# Designing a minibinder against Oopsacas minuta thioredoxin

The target, thioredoxin from Oopsacas minuta: MPSSTFEISSMEELDLLLTSTNSPLVMYFYADWCTPCELMSPSIEEFTEDFDDMKFVKVNVELRKDIKSRYGIEIVPACVILNQGEELYTFYGARKDALQDVLSQIQLNYCYE

The starting minibinder: MSPARRAELRRRIMGDLNRAYDDLVRNGAAVIPMPPGLNPEEKALHDELAAPMIRLMREARDRMLAAQ

The predicted pose of the binder on its target:
């Protein structure tokens, strides 16, 4: 089963993803010029494997300015976290432990069937 | 939306936003919740209040990075 961090390349892909994902969805926003993102991106790859009951995707804010604007992202790295199409949280910062705590809470609240 | 509901929601959202600003500045990470069950008018209020605070957070982040 593939479990890689998928890069969103269009608004249409995002819309399809939002309607087809029944588990929590974590949208990681980053930029190539973003030094703190260099620290956070490996953590996102690790979380993609560790939280296999969630969907992780990533968005390059320079390539997808439309998606950046849709979610009001002014700070990278950032994660927008949704469940069944509804926004739950927006997380800012390059703190692995802080993001892990948020993800663990979401897992407890939304991922057990 | 009633004026009482609007005032209560405004207080909750601003509390969350102020805490997020403080957490970002002090700890390098912040969480902004979207309260559950908001109708479209209430979500618009959240976005209206959040936008200027997120700009302030970005400016604070930029100052912190420039000082390194």
């Amino acid at each position: 089963m593939p479990s890689s961090t998928f890069e969103i390349s269009s608004m249409e892909e995002l819309d399809l993803l939002l309607t087809s994902t029944n588990s929590p969805l974590v949208m990681y926003f980053y930029a190539d010029w973003c030094t703190p993102c260099e620290l956070m991106s490996p953590s996102i790859e690790e979380f993609t494997e560790d939280f296999d009951d969630m969907k992780f995707v990533k968005v390059n804010v320079e390539l997808r300015k439309d998606i950046k604007s849709r979610y009001g992202i002014e700070i990278v790295p950032a994660c927008v976290i949704l469940n069944q199409g509804e926004e739950l949280y927006t997380f800012y910062g390059a703190r692995k432990d802080a993001l892990q705590d948020v993800l663990s809470q979401i897992q407890l609240n939304y991922c057990y069937e | 939306m009633s004026p009482a509901r609007r005032a209560e929601l405004r207080r909750r959202i601003m509390g969350d936003l102020n805490r997020a600003y403080d957490d970002l500045v002090r700890n390098g990470a912040a969480v902004i919740p979207m309260p559950p069950g908001l109708n479209p008018e209430e979500k618009a209020l959240h976005d209206e209040l959040a936008a200027p605070m997120i700009r302030l957070m970005r400016e604070a982040r930029d100052r912190m990075l420039a000082a390194q």

The site centers on a target strand running from Glu86 to Tyr92, flanked by loops carrying Glu74 to Val76 and Gly93 to Arg95. The binder lays its own short strand alongside, with Ala30, Ile32 and the following loop residue Met34 forming backbone hydrogen bonds to the target's Tyr92, Thr90 and Leu88, respectively. Its second helix meets the Glu74 loop. The binder is 68 residues long, so all higher residue numbers belong to the target.

All structures and binding outcomes here are computed, not measured. Each design is made from and compared with the reference, the best design so far, which is initially the starting sequence.

## Design 1

With Gly28 to Asn and Met34 to Gly, the binder is predicted to bind far more weakly than the reference. Gly28 lies in a loop grazing the target's Tyr92 to Arg95, while Met34 rests on Glu87. No reliable complex emerges. Adding bulk at 28 or removing it at 34 could each be responsible.

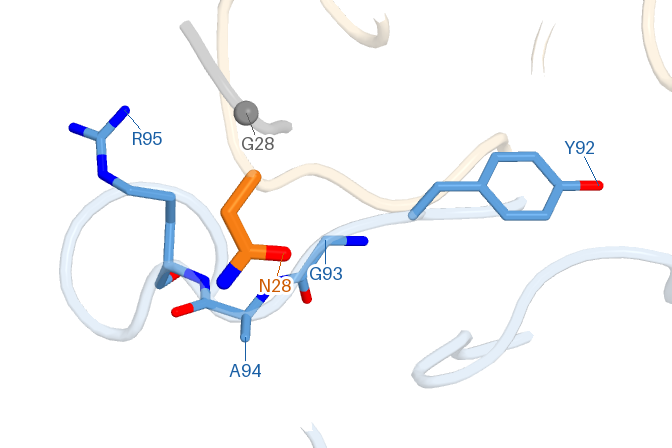
Gly28 to Asn, overlaid on the reference pose near the target's Tyr92 to Arg95, with the old side chain in gray, the new one in orange and target residues in blue. Only one of the repeated predictions is pictured each time, with dashes for its possible hydrogen bonds; a bond that most other predictions lack is treated as absent in the text.

## Design 2

Pro33 to Ile gives a large loss in predicted affinity. Both side chains lie against the target's Tyr89 from the binder's strand, so the contacts do not explain the loss. Proline's ring restricts the backbone, and may hold this stretch in a shape suited to pairing.

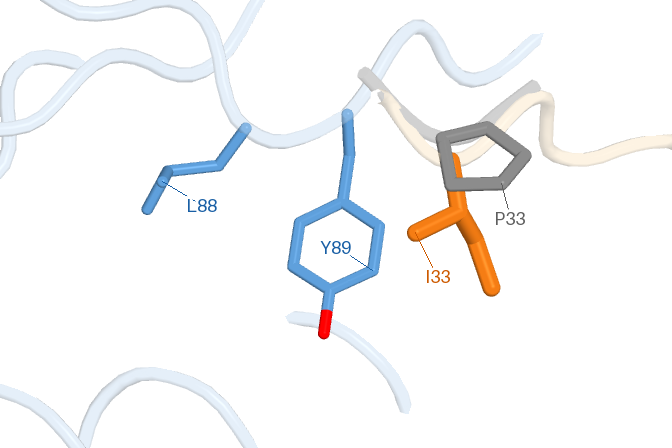
Pro33 to Ile, beside the target's Leu88 and Tyr89.

## Design 3

Together, Ile32 to Leu and Arg58 to Phe greatly weaken modelled binding. In the reference, Ile32 leans on the target's Tyr92, while Arg58, in the second helix, lies against Glu74 and Ile75 and forms a salt bridge with Glu74. The variant cannot be placed with confidence. Leucine favors strands less than isoleucine does, and phenylalanine cannot form a salt bridge, so either may matter.

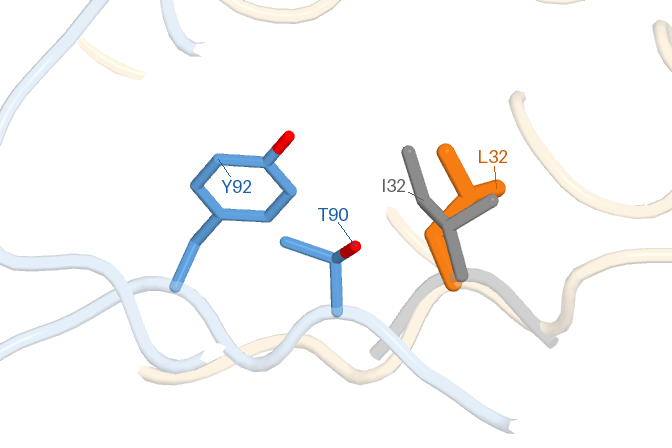
Ile32 to Leu, with the target's Thr90 and Tyr92.

## Design 4

The predicted effect of Arg58 to Gln is strongly unfavorable. Glutamine still touches the target's Ile75 and forms a hydrogen bond to the backbone of Glu74, but the salt bridge is gone. A neutral hydrogen bond appears to be a poor substitute for a long, positive side chain beside this acidic residue.

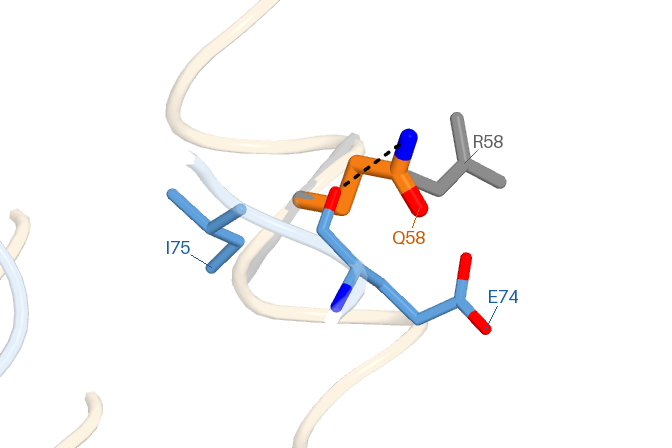
Arg58 to Gln, next to the target's Glu74 and Ile75.

## Design 5

A binder carrying Ile32 to Leu and Pro33 to Phe is expected to bind much more weakly than the reference. These strand positions normally contact the target's Thr90, Tyr92 and Tyr89, but their new arrangement is uncertain. Design 2 suggests that losing the proline could suffice, leaving leucine's role unresolved.

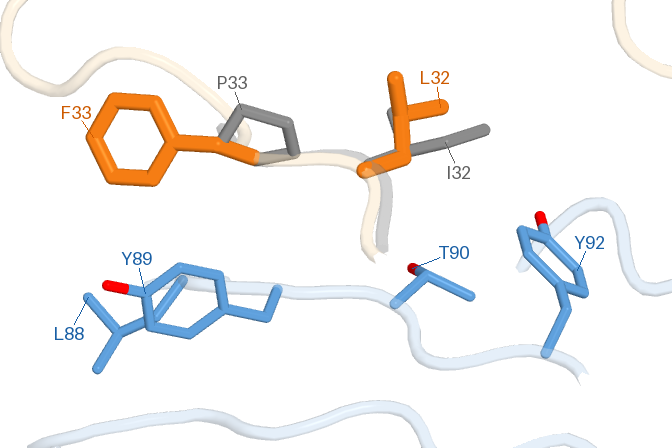
Ile32 to Leu and Pro33 to Phe, with the target's Leu88, Tyr89, Thr90 and Tyr92.

## Design 6

Leu56 to Arg brings a gain in predicted affinity. Neither side chain at this position in the second helix makes lasting contact with the target, so direct interactions offer no explanation. Arginine may suit solvent exposure better, or add general attraction to an acidic target. This design becomes the reference, and Arg56 is carried forward.

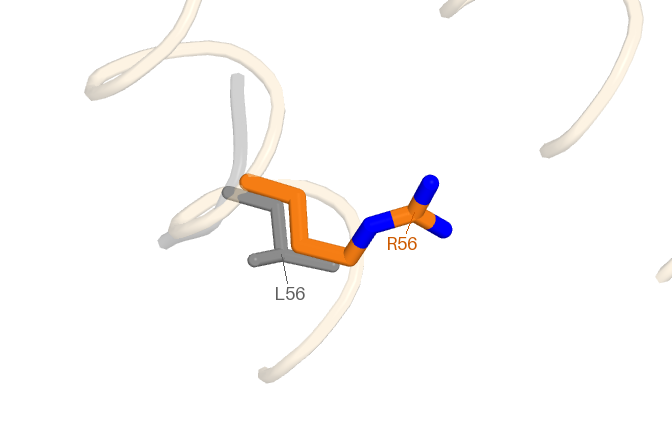
Leu56 to Arg, with no target residue near enough to show.

## Design 7

Gly28 to Asp and Arg58 to Tyr sharply weaken predicted binding. Asp28 gains a backbone hydrogen bond with the target's Ala94. Tyr58 keeps the contact with Ile75 but lets go of Glu74. The binder's Ile54 also leaves Glu74, and its Arg61 loses a hydrogen bond to the backbone of Val76. The helix's loosened hold probably outweighs the new bond, although Asp28 may carry its own cost.

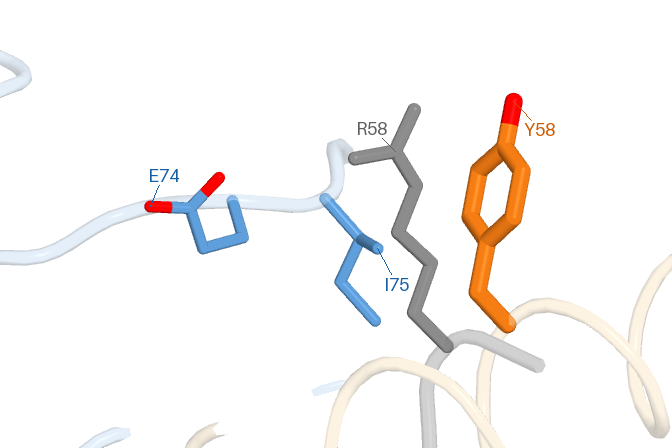
Arg58 to Tyr, beside the target's Glu74 and Ile75.

## Design 8

Combining Ala30 to Val with Ile32 to Val is highly unfavorable for modelled binding. In the reference, these positions pair with the target's Tyr92 and Thr90 backbone. The variant yields no dependable pose. Valine generally suits strands, but it might crowd Tyr92 at position 30 or cover it too little at 32.

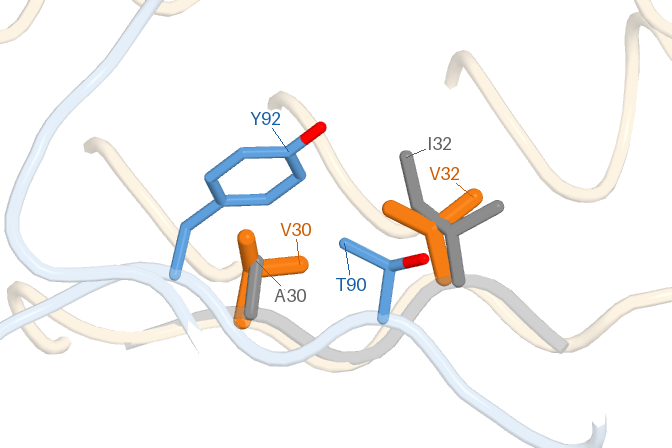
Ala30 to Val and Ile32 to Val, with the target's Thr90 and Tyr92.

## Design 9

With Ala29 to Ser, the binder is predicted to bind about as strongly as the reference. Serine sits against the target's Phe91 and Arg95 just as alanine does, suggesting that this loop position has room for a hydroxyl group. The binder's Met57 slips off Tyr92 without evident net cost. The reference keeps Ala29.

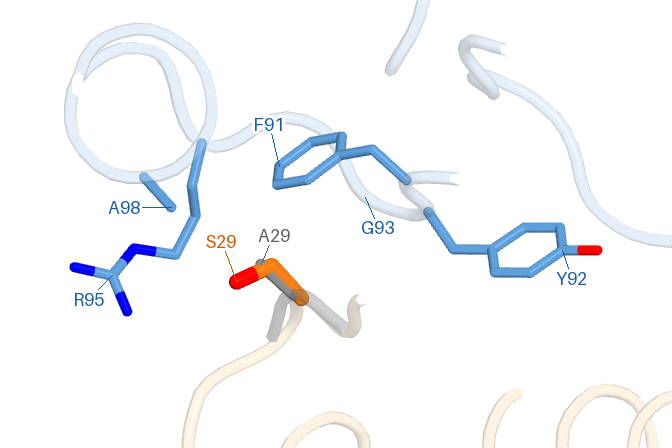
Ala29 to Ser, among the target's Phe91, Tyr92, Gly93, Arg95 and Ala98.

## Design 10

Pro33 to Met causes a steep drop in predicted affinity. Methionine preserves the contact with the target's Tyr89, as isoleucine does in design 2. That both a flexible and a branched hydrophobic side chain fare poorly suggests that proline's particular shape is what counts.

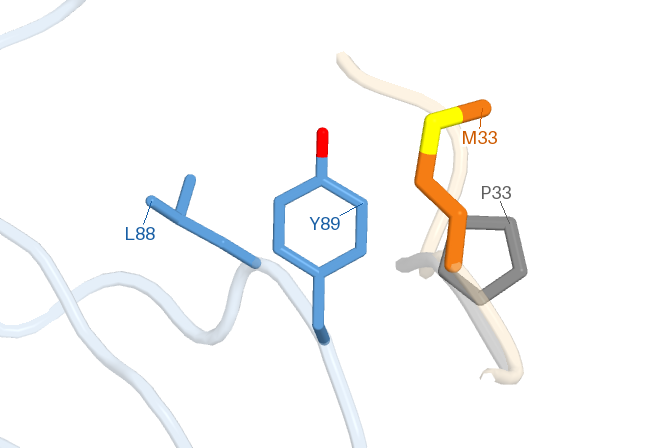
Pro33 to Met, near the target's Leu88 and Tyr89.

## Design 11

Asp16 to Glu and Ile32 to Met greatly weaken computed binding. Position 16, in the first helix, has no persistent target contact before or after. Met32 retains both the backbone bond to the target's Thr90 and the contact with Tyr92. The contacts leave the loss unexplained. Methionine may brace the strand less well, but an indirect effect of Glu16 cannot be excluded.

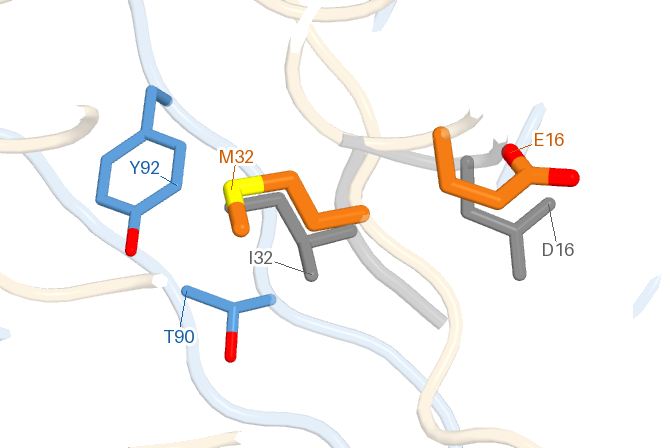
Asp16 to Glu and Ile32 to Met, shown with the target's Thr90 and Tyr92.

## Design 12

The pairing of Met34 to Ile with Ile54 to Val is favorable for predicted binding. Ile34 keeps the backbone bond to the target's Leu88, and its side chain lies against Leu88 and Tyr89 as well as Glu87. In the second helix, Val54 stays on Glu74 and also meets Tyr92.

Elsewhere in the binder, Ala30 settles against Tyr92, Val31 reaches Val102 and Lys43 rests on Glu87, while Met57 draws away from Tyr92. A branched residue at the strand's end and a smaller one in the helix may allow a closer fit, though their contributions cannot be separated. Both mutations join Arg56 in the new reference.

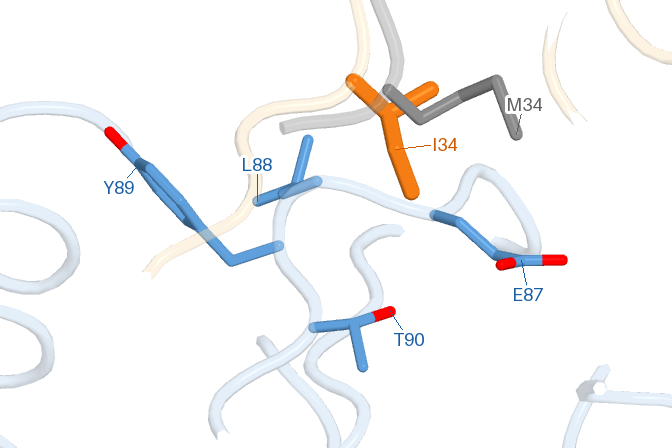
Met34 to Ile, alongside the target's Glu87, Leu88, Tyr89 and Thr90.

## Design 13

With Pro33 to Phe and Met57 to Trp, the binder is expected to bind far more weakly than the reference. Pro33 lies on the target's Tyr89, and the helical Met57 only brushes Ile75 and Tyr92. No credible pose is found for the variant. Tryptophan may be too bulky, but the missing proline is already a plausible cause.

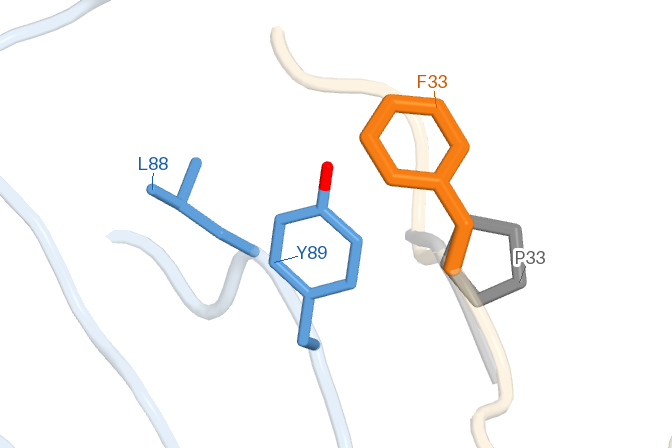
Pro33 to Phe, with the target's Leu88 and Tyr89.

## Design 14

Ala29 to Lys with Pro33 to Leu produces a large loss in predicted affinity, and the binder's placement becomes uncertain. Alanine nestles against the target's Phe91 and Arg95, where lysine could bring crowding and charge repulsion. Because the proline on Tyr89 is also replaced, lysine's share is unknown.

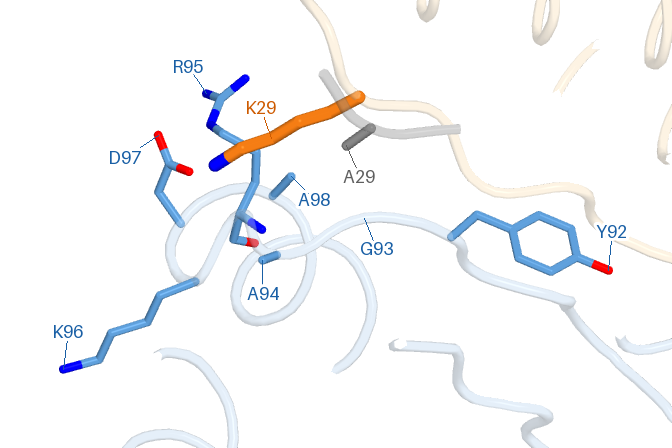
Ala29 to Lys, superimposed on the reference pose near the target's Tyr92 to Ala98.

## Design 15

Ile34 to Lys and Pro36 to Ile weaken modelled binding. Lys34 keeps the backbone bond to the target's Leu88 and forms a salt bridge with Glu87, but gives up the packing against Leu88 and Tyr89. Further along the loop, position 36 trades a glancing contact with Glu86 for similarly light ones with Glu87, Leu88 and Tyr110.

The binder's Lys43 moves from Glu87 to a salt bridge with Glu86, and Gly37 loses its backbone hydrogen bond to Glu86. Met57 regains contact with Tyr92 as Ala30 loses its packing there. The new charge pairs apparently do not repay the lost packing or the change to the loop.

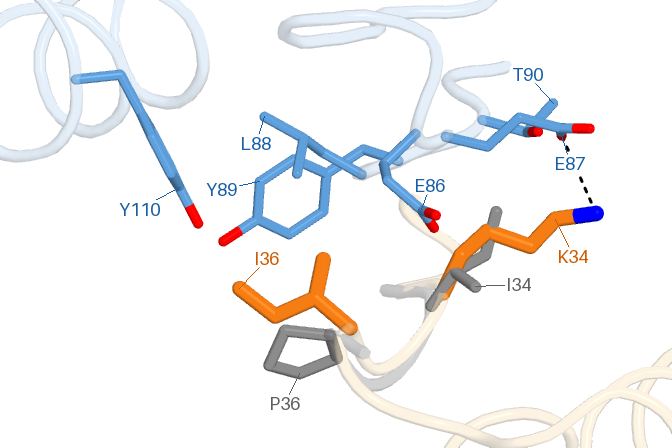
Ile34 to Lys and Pro36 to Ile, with the target's Glu86 to Thr90 and Tyr110.

## Design 16

The predicted effect of Ala29 to Arg with Ile32 to Val is strongly unfavorable. The complex cannot be modelled reliably. Arginine would put a long, positive side chain beside the target's Arg95, while valine would shorten one that covers Thr90 and Tyr92. Val32 also appears in design 8, but is never tested alone.

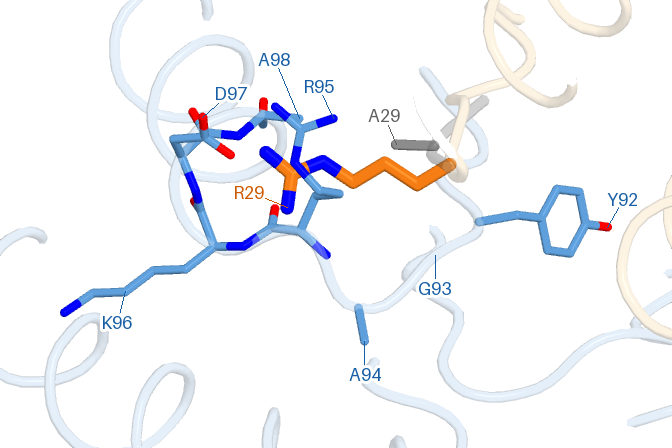
Ala29 to Arg, overlaid on the reference pose beside the target's Tyr92 to Ala98.

## Design 17

With Arg58 to Met, the binder is predicted to bind more weakly than the reference. Methionine maintains the contact with the target's Ile75 but loses both the packing and the salt bridge at Glu74. The binder's Ile34 also leaves Tyr89. As with glutamine, the result suggests that touching Ile75 is not enough without the positive charge.

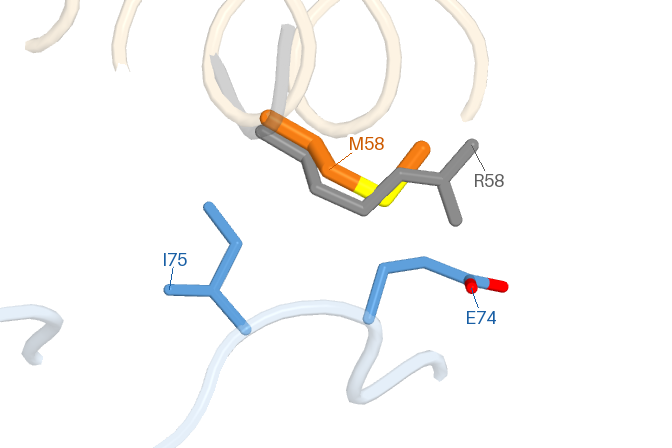
Arg58 to Met, next to the target's Glu74 and Ile75.

## The final design

Design 12 is the best overall, carrying Met34 to Ile, Ile54 to Val and Leu56 to Arg. Its interface is modelled with confidence, and it is predicted to bind more strongly than the starting design.

Its sequence: MSPARRAELRRRIMGDLNRAYDDLVRNGAAVIPIPPGLNPEEKALHDELAAPMVRRMREARDRMLAAQ

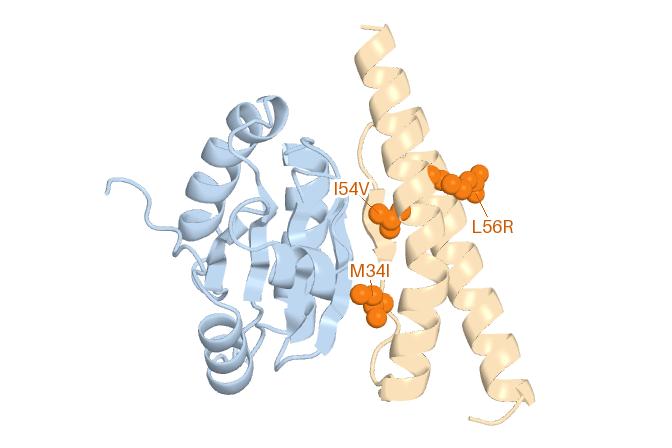
The final complex, with the target in pale blue, the binder in pale orange and the side chains that differ from the start as orange spheres.

## What this target wants from a binder

The predictions favor backbone pairing from binder positions 30, 32 and 34 to the target's Tyr92, Thr90 and Leu88, supported by compact hydrophobic side chains. Val31 covers Tyr89, Phe91 and Val102, and proline is preferred at 33. Ala30 and Ile32 are the safest choices, although their replacements are tested only alongside other mutations. In the preceding loop, the models support keeping Gly28 and a small residue, alanine or serine, at 29.

In the second helix, they favor Arg58 against the target's Glu74, with Arg61 bonding to the backbone of Val76. Ile34 and Val54 are favored as a pair, and arginine is preferred to leucine at 56, outside the direct interface.

The predictions argue against replacing Pro33 or neutralizing position 58. More tentatively, they discourage long, positive side chains near the target's Arg95 and trading hydrophobic packing at 34 for a salt bridge.